Mutating a minibinder against a HopJ type III effector protein

The starting design was a three-helix minibinder of 64 residues, set against the HopJ type III effector protein from Mucilaginibacter. Its third helix supplied much of the interface, while its first helix met a target loop. All structures and outcomes described here came from computer predictions, and none from laboratory measurement.

Target sequence: MEEQLRGLITGLKENSVTFNDVIDFIQTRYWHQPTAFKNGEAYNEATQNQGSAKVFAFARLNNLTAEDTLYLFAEHYLSVLENPNAADHQNIRQFIAHGWPGVVFEGEALMVK

Starting binder: MNIDKEAVLEIVRERLREQFPGDEEAAEEKFEEMRGKFDELYARAKDAEDEEEVAEKIMDYAFI

Here is the predicted structure of the unmutated complex.
Amino acid sequence: MEEQLRGLITGLKENSVTFNDVIDFIQTRYWHQPTAFKNGEAYNEATQNQGSAKVFAFARLNNLTAEDTLYLFAEHYLSVLENPNAADHQNIRQFIAHGWPGVVFEGEALMVK
Amino acid sequence: MNIDKEAVLEIVRERLREQFPGDEEAAEEKFEEMRGKFDELYARAKDAEDEEEVAEKIMDYAFI
């Protein structure tokens, strides 16, 4: 897991890995449970933004830094950086502003296979 | 397993209404975007067991 995860993050930083690749990486290794979570000033119901839930839960379980966690959003993170005044991708923008302290899950979103 | 693509699309539509509660215009705009990519997203989701699981994967890939 650690070697494969390091390779994934390296590929993300080299812009050779897409967000769909990140989702596939997580889904082959974890079962997902729809889960509500707070992220900074944003609140996500269990019926909302579950791709973000997977990324944050995965990153926390693997003790990733805030920086590496942002890279898991791949092209969407780059879009946020290129458009700092836009209102889209609130979960990315909230995490940039508040980091890990702002993230609180109401349950376990991921369970190891 | 026989996955009905039309059934998958209807589940995605319902999930988008839940993603954007009370905002039918946002839900429909996102649905039209997803329909344009459907064949690609479906091909990535093909190890799923049923229409609900396929729709869940598609929602994640479209980053919804």

On the binder's first helix, Glu18 rested against target Thr47, and Gln19 hydrogen-bonded to target Gln48 and Asn49. Arg44, on the second, formed salt bridges with target Asp21 and Asp24. Along the third, Glu56 hydrogen-bonded to target His32, Lys57 touched target Gln27, Asp60 paired with target Lys54, and Tyr61 lay across target Asn20, Ile23 and Asp24. Each mutant was made from, and compared with, the running best, initially this design.

The first mutant combined Glu18Pro, Gln19Ile, Glu56Ser and Asp60Lys, and was strongly disfavored by the calculation. All four original residues had touched the target, and no reliable pose remained. Proline can disrupt a helix, and binder Lys60 might repel target Lys54, but the blame could not be assigned to any one mutation.

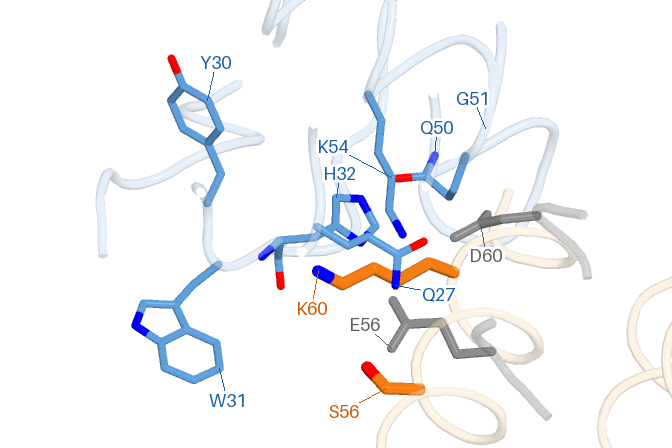
Asp60Lys and Glu56Ser overlaid on the earlier pose near target His32 and Lys54, with old side chains gray, new ones orange and target residues blue. Here and below, any dashes link polar atoms that lie close in one sampled model; the text follows the consensus of the predictions, so the two can differ.

Asp47Gly, in a binder loop, was expected to give a weaker binder. Neither residue held a steady contact with the target, so the contacts did not explain this. Glycine may have made the loop too flexible.

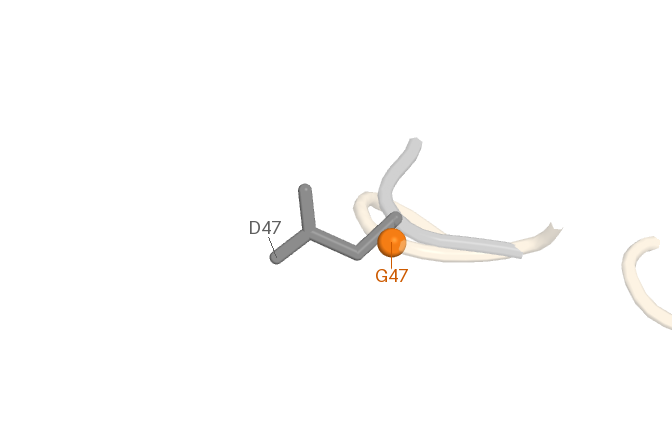
Asp47Gly, with the old binder overlaid on the new pose and no target residue close enough to draw.

Gln19Asn was disfavored by the calculation. Glutamine had nestled against target Gln48 and hydrogen-bonded to both it and Asn49, whereas asparagine only grazed target Thr47 and Gln48. With one carbon fewer, the amide probably fell short. Binder Glu18 also lost its contact with target Thr47, and new backbone hydrogen bonds from binder Ile64 to target Ser52 and Asn91 did not compensate.

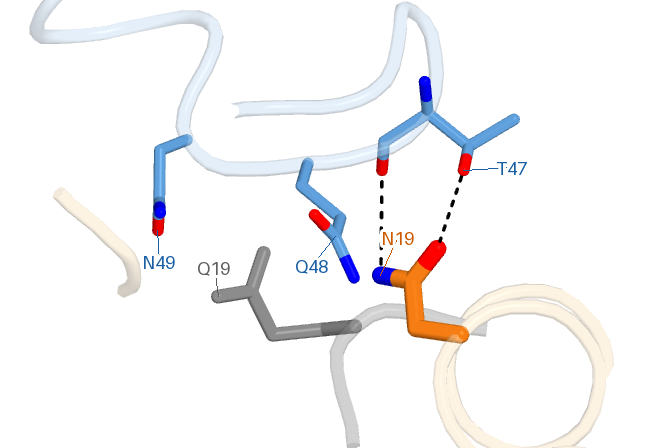
Gln19Asn beside target Thr47, Gln48 and Asn49.

Phe63Asn, on the third helix, was expected to make a much weaker binder. The phenylalanine had only brushed target Ser52, yet without it the binder could not be placed with confidence. So slight a contact hardly explained the loss; the ring may have supported the binder's own fold.

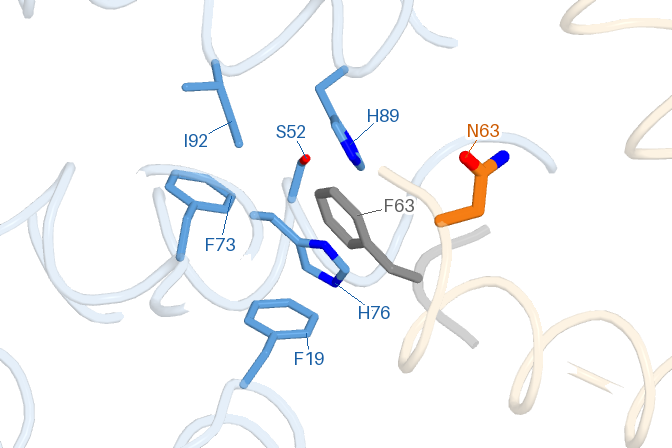
Phe63Asn with target Phe19, Ser52, Phe73 and His76.

The calculation strongly disfavored Gln19Lys. The hydrogen-bonded arrangement with target Gln48 and Asn49 gave way to an uncertain pose. Lysine has enough length, but its charged tip only donates hydrogen bonds, which may make it a poor substitute for an amide that also accepts them.

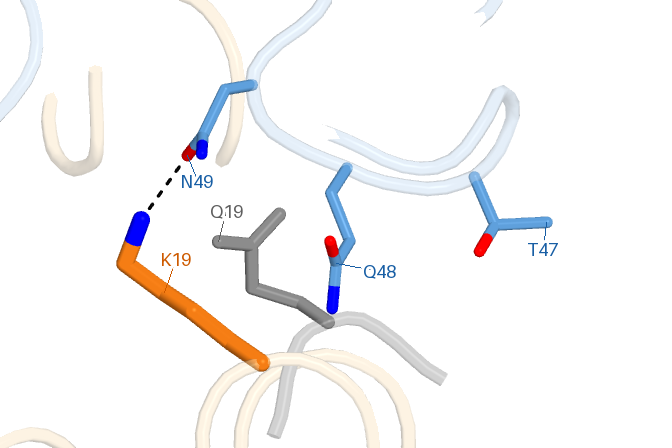
Gln19Lys at the target loop of Thr47, Gln48 and Asn49.

With Tyr61His, the design was expected to be a far weaker binder. Tyrosine had covered target Asn20 and Ile23 and hydrogen-bonded to target Asp24, while the mutant found no dependable position. Histidine's smaller, more polar ring probably could not cover the same surface.

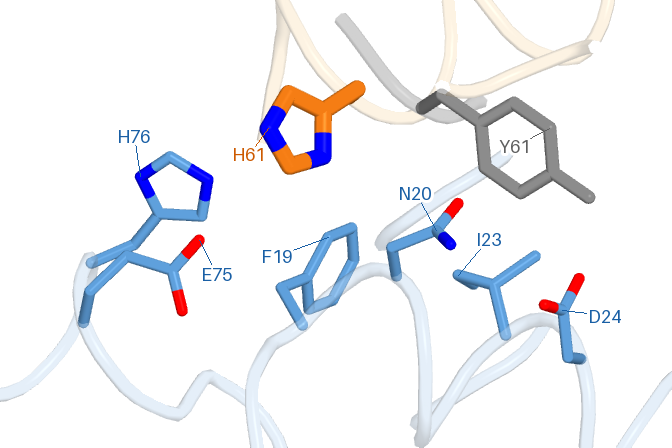
Tyr61His with target Asn20, Ile23, Asp24 and His76.

Gln19Leu was heavily disfavored by the calculation, and no trustworthy pose emerged. Leucine is close to glutamine in size, but its side chain cannot hydrogen-bond to target Asn49, suggesting that bulk alone did not satisfy this loop.

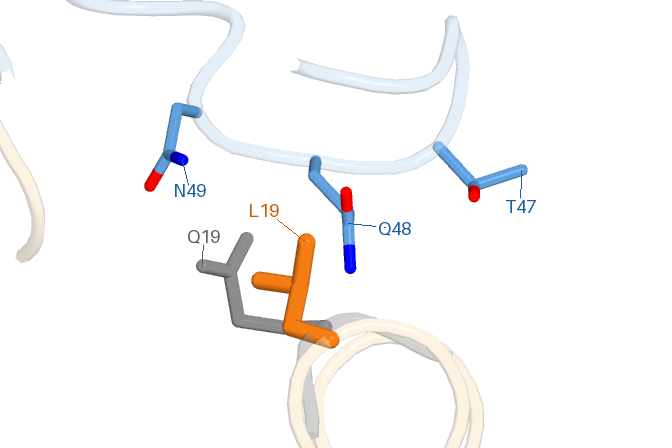
Gln19Leu overlaid on the earlier pose beside target Thr47, Gln48 and Asn49.

Tyr61Asn was expected to yield a much weaker binder. The ring that had lain on target Asn20, Ile23 and Asp24 was gone, and the placement became uncertain. As with histidine, an ability to hydrogen-bond apparently could not replace tyrosine's broad surface.

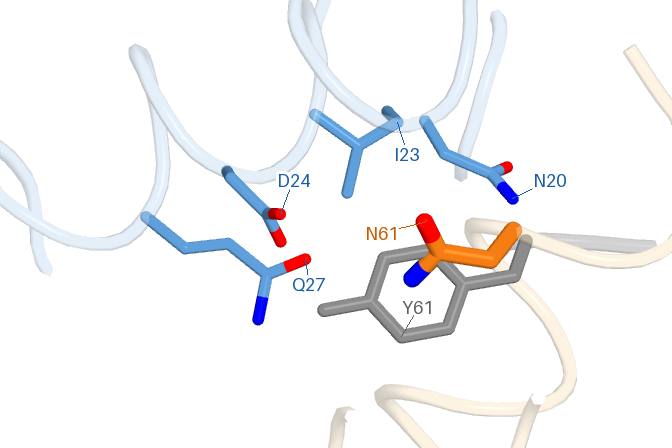
Tyr61Asn overlaid on the earlier pose near target Asn20, Ile23, Asp24 and Gln27.

The mutant combining Ala7Lys, Glu18Lys, Glu53Asp and Ile64Ala was favored by the calculation and became the running best. Binder positions 7 and 53 had no lasting target contact before or after, and Lys18 rested on target Thr47 as glutamate had. The visible change was at the binder's tail. Ile64 had skimmed target Asn49 and Gly51, whereas Ala64 tucked against target Phe19, Phe73 and His76, with a backbone hydrogen bond to target His89. A smaller side chain may have let the tail settle among these rings, though this mutation was never tested alone.

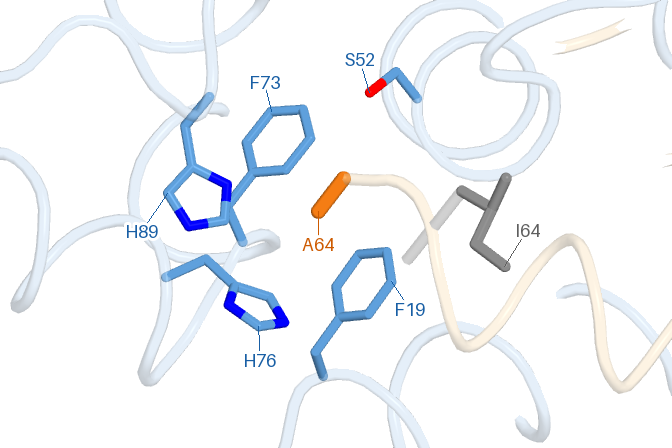
Ile64Ala near target Phe19, Phe73, His76 and His89, with the old binder overlaid on the new pose.

Asp60Phe was expected to produce a far weaker binder. In the running best, aspartate sat against target Gln50, hydrogen-bonded to the backbone of target Gly51 and formed a salt bridge with target Lys54. A bulky, uncharged ring can supply neither polar interaction, which may be why no convincing pose was found.

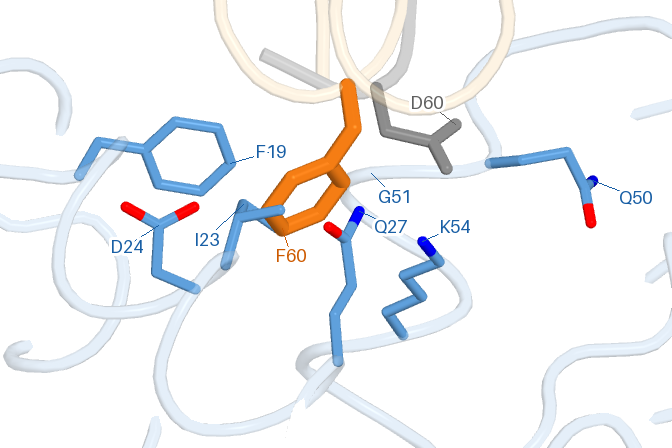
Asp60Phe overlaid on the earlier pose near target Gln50, Gly51 and Lys54.

Together, Gln19Phe, Arg44Trp, Glu56Tyr and Asp60Glu were strongly disfavored by the calculation. Large aromatics replaced the polar partners of target Asn49, Asp21, Asp24 and His32, and the pose became unreliable. Glutamate preserved the charge at binder position 60, but its own effect could not be separated from the rest.

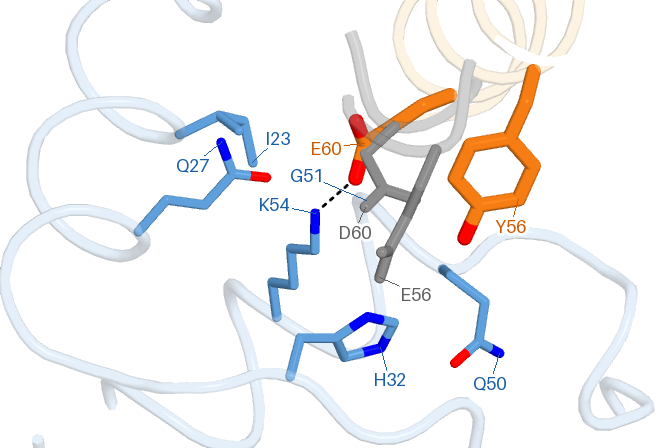
Asp60Glu and Glu56Tyr with target His32, Gln50, Gly51 and Lys54.

Val8Ala, on the first helix, was expected to give a stronger binder and was carried forward. Neither side chain steadily touched the target, leaving the gain unexplained by contacts. Alanine generally suits helices better than valine does, so the benefit may have been internal.

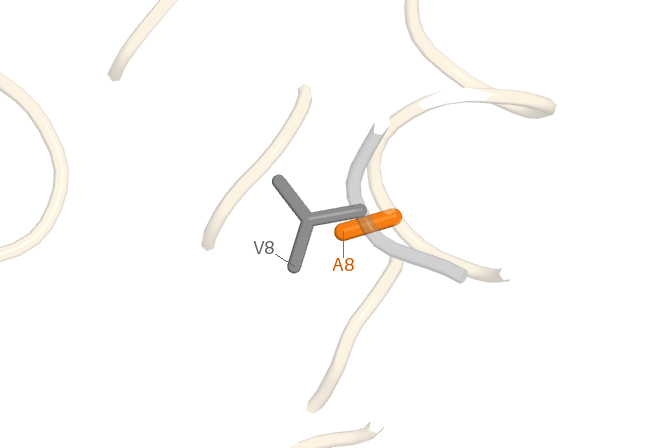
Val8Ala, with no target residue near enough to show.

The calculation disfavored Tyr61Ile. Isoleucine gave up tyrosine's contacts with target Asn20, Ile23 and Asp24, making a backbone hydrogen bond to target His76 instead. Binder Arg44 switched from target Asp21 and Asp24 to Glu75, binder Glu56 paired with target Lys54, and binder Asp47 came near the like charge of target Asp24. Lost packing and that repulsion plausibly outweighed the new bonds.

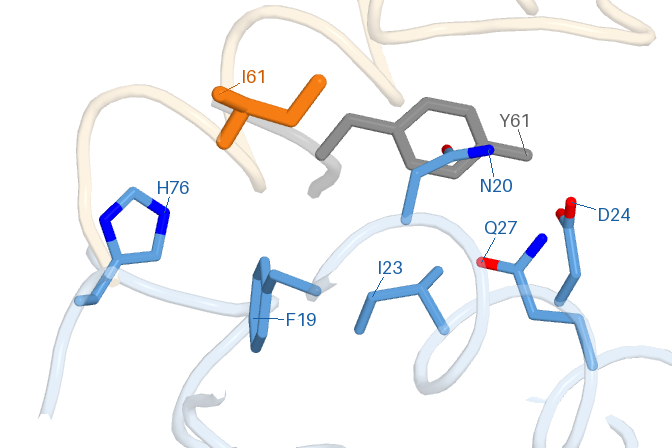
Tyr61Ile among target Asn20, Ile23, Asp24 and His76.

Glu29Ala left predicted binding about the same and was not kept. This second-helix position made no regular target contact with either side chain.

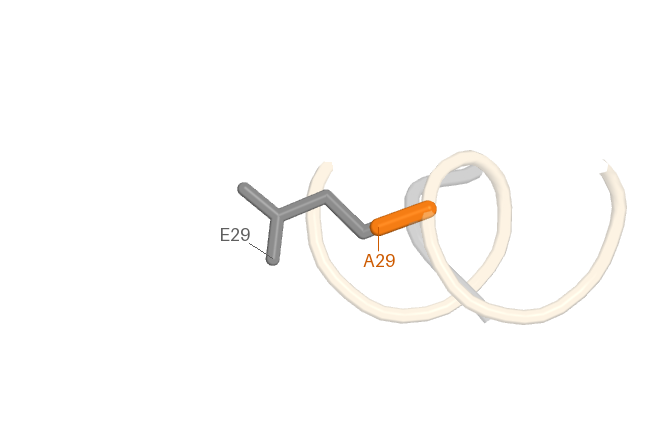
Glu29Ala, with no target residue within drawing range.

The Asp60Thr mutant was expected to be a much weaker binder. Threonine still touched target Gly51 and Lys54, and met target Ile23 in place of Gln50, but the salt bridge to Lys54 became a hydrogen bond. Elsewhere, binder Glu56 paired with that lysine and binder Tyr61 hydrogen-bonded to target Gln27, while binder Gln19 stopped resting against target Gln48. The negative charge seemed to matter specifically at position 60.

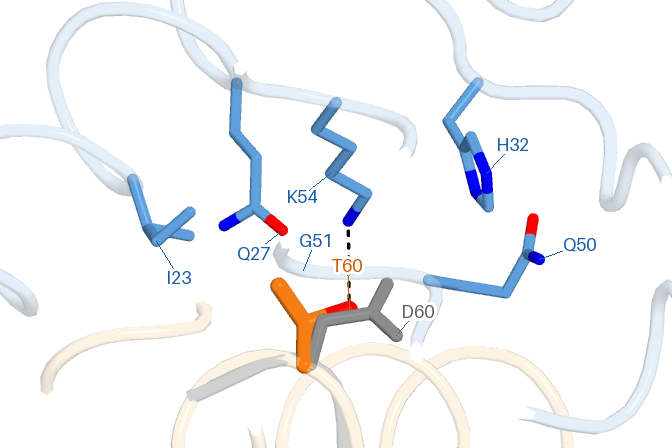
Asp60Thr with target Ile23, Gln50, Gly51 and Lys54.

Asp47Asn was strongly favored by the calculation and joined the running best. The aspartate had by then formed a salt bridge with target Lys113; asparagine instead hydrogen-bonded to target Asp24. Binder Arg44 let go of target Asn20, Asp21 and Asp24, while binder Lys57 paired with target Asp24 and binder Glu56 with target Lys54. Binder Lys18 added a backbone hydrogen bond to target Thr47. A neutral amide can probably approach Asp24 more easily than another acid can. Glycine had also removed the charge, in an earlier background, and was disfavored, so the amide itself likely mattered.

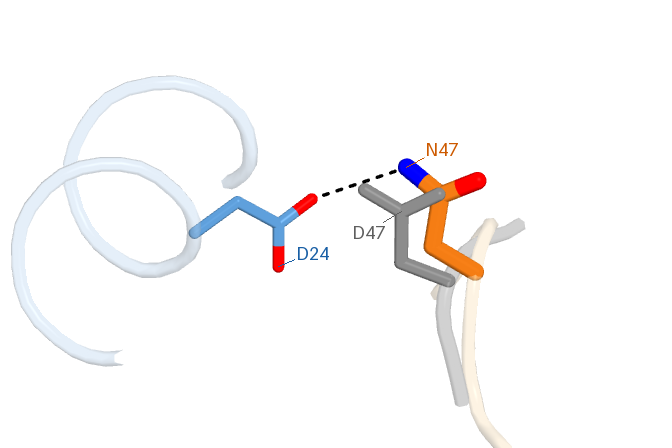
Asp47Asn beside target Asp24, with the old binder overlaid on the new pose.

Asp60Pro was expected to make a far weaker binder. Proline lay against target Ile23, Gly51 and Lys54 without aspartate's hydrogen bond or salt bridge, and may also have strained the helix. Binder Arg44 returned to its former partners, while the newly gained bonds of binder Lys18, Asn47 and Lys57 disappeared.

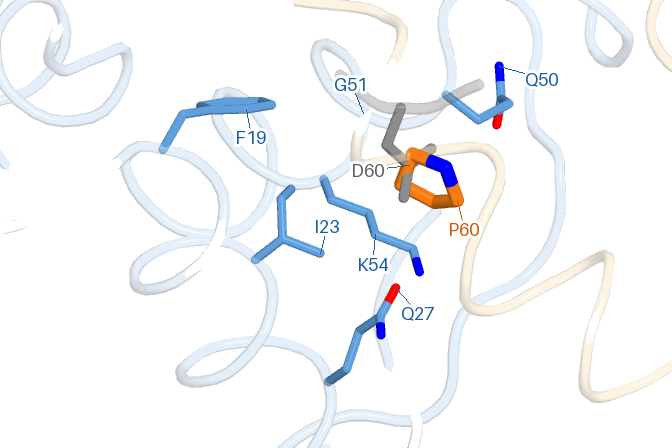
Asp60Pro with target Ile23, Gly51 and Lys54.

The best design overall carried Ala7Lys, Val8Ala, Glu18Lys, Asp47Asn, Glu53Asp and Ile64Ala. It was expected to be a much stronger binder than the start, and its interface was predicted with confidence.

Final binder: MNIDKEKALEIVRERLRKQFPGDEEAAEEKFEEMRGKFDELYARAKNAEDEEDVAEKIMDYAFA

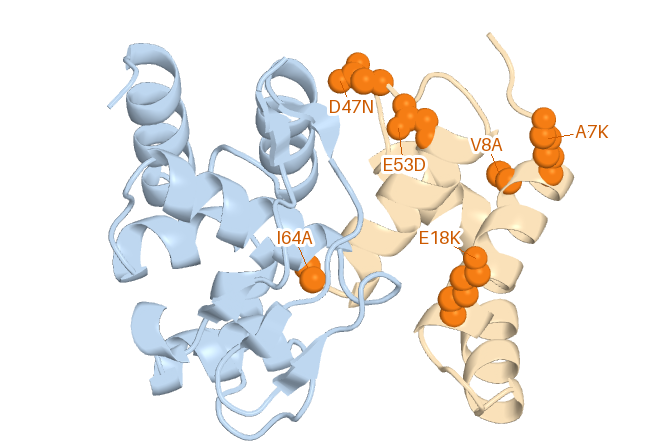
The final complex, with the target pale blue, the binder pale orange and side chains that differ from the start as orange spheres.

Against this target, the predictions favored a binder anchored by Gln19, Asp60 and Tyr61. Position 19 called for an amide long enough to reach target Asn49, and position 60 for a small acid beside target Gly51 and Lys54. Position 61 did best with tyrosine's large ring, which ended up against target Phe19 and His76. The predictions also favored a neutral amide at binder position 47 facing target Asp24 and, less certainly, a small residue at 64 against the target's aromatic patch, with binder Glu56 and Lys57 providing salt bridges. They disfavored shorter, charged or greasy replacements at binder position 19, loss of the acid at 60, smaller side chains at 61, glycine at 47, and trading Phe63 for a small polar residue.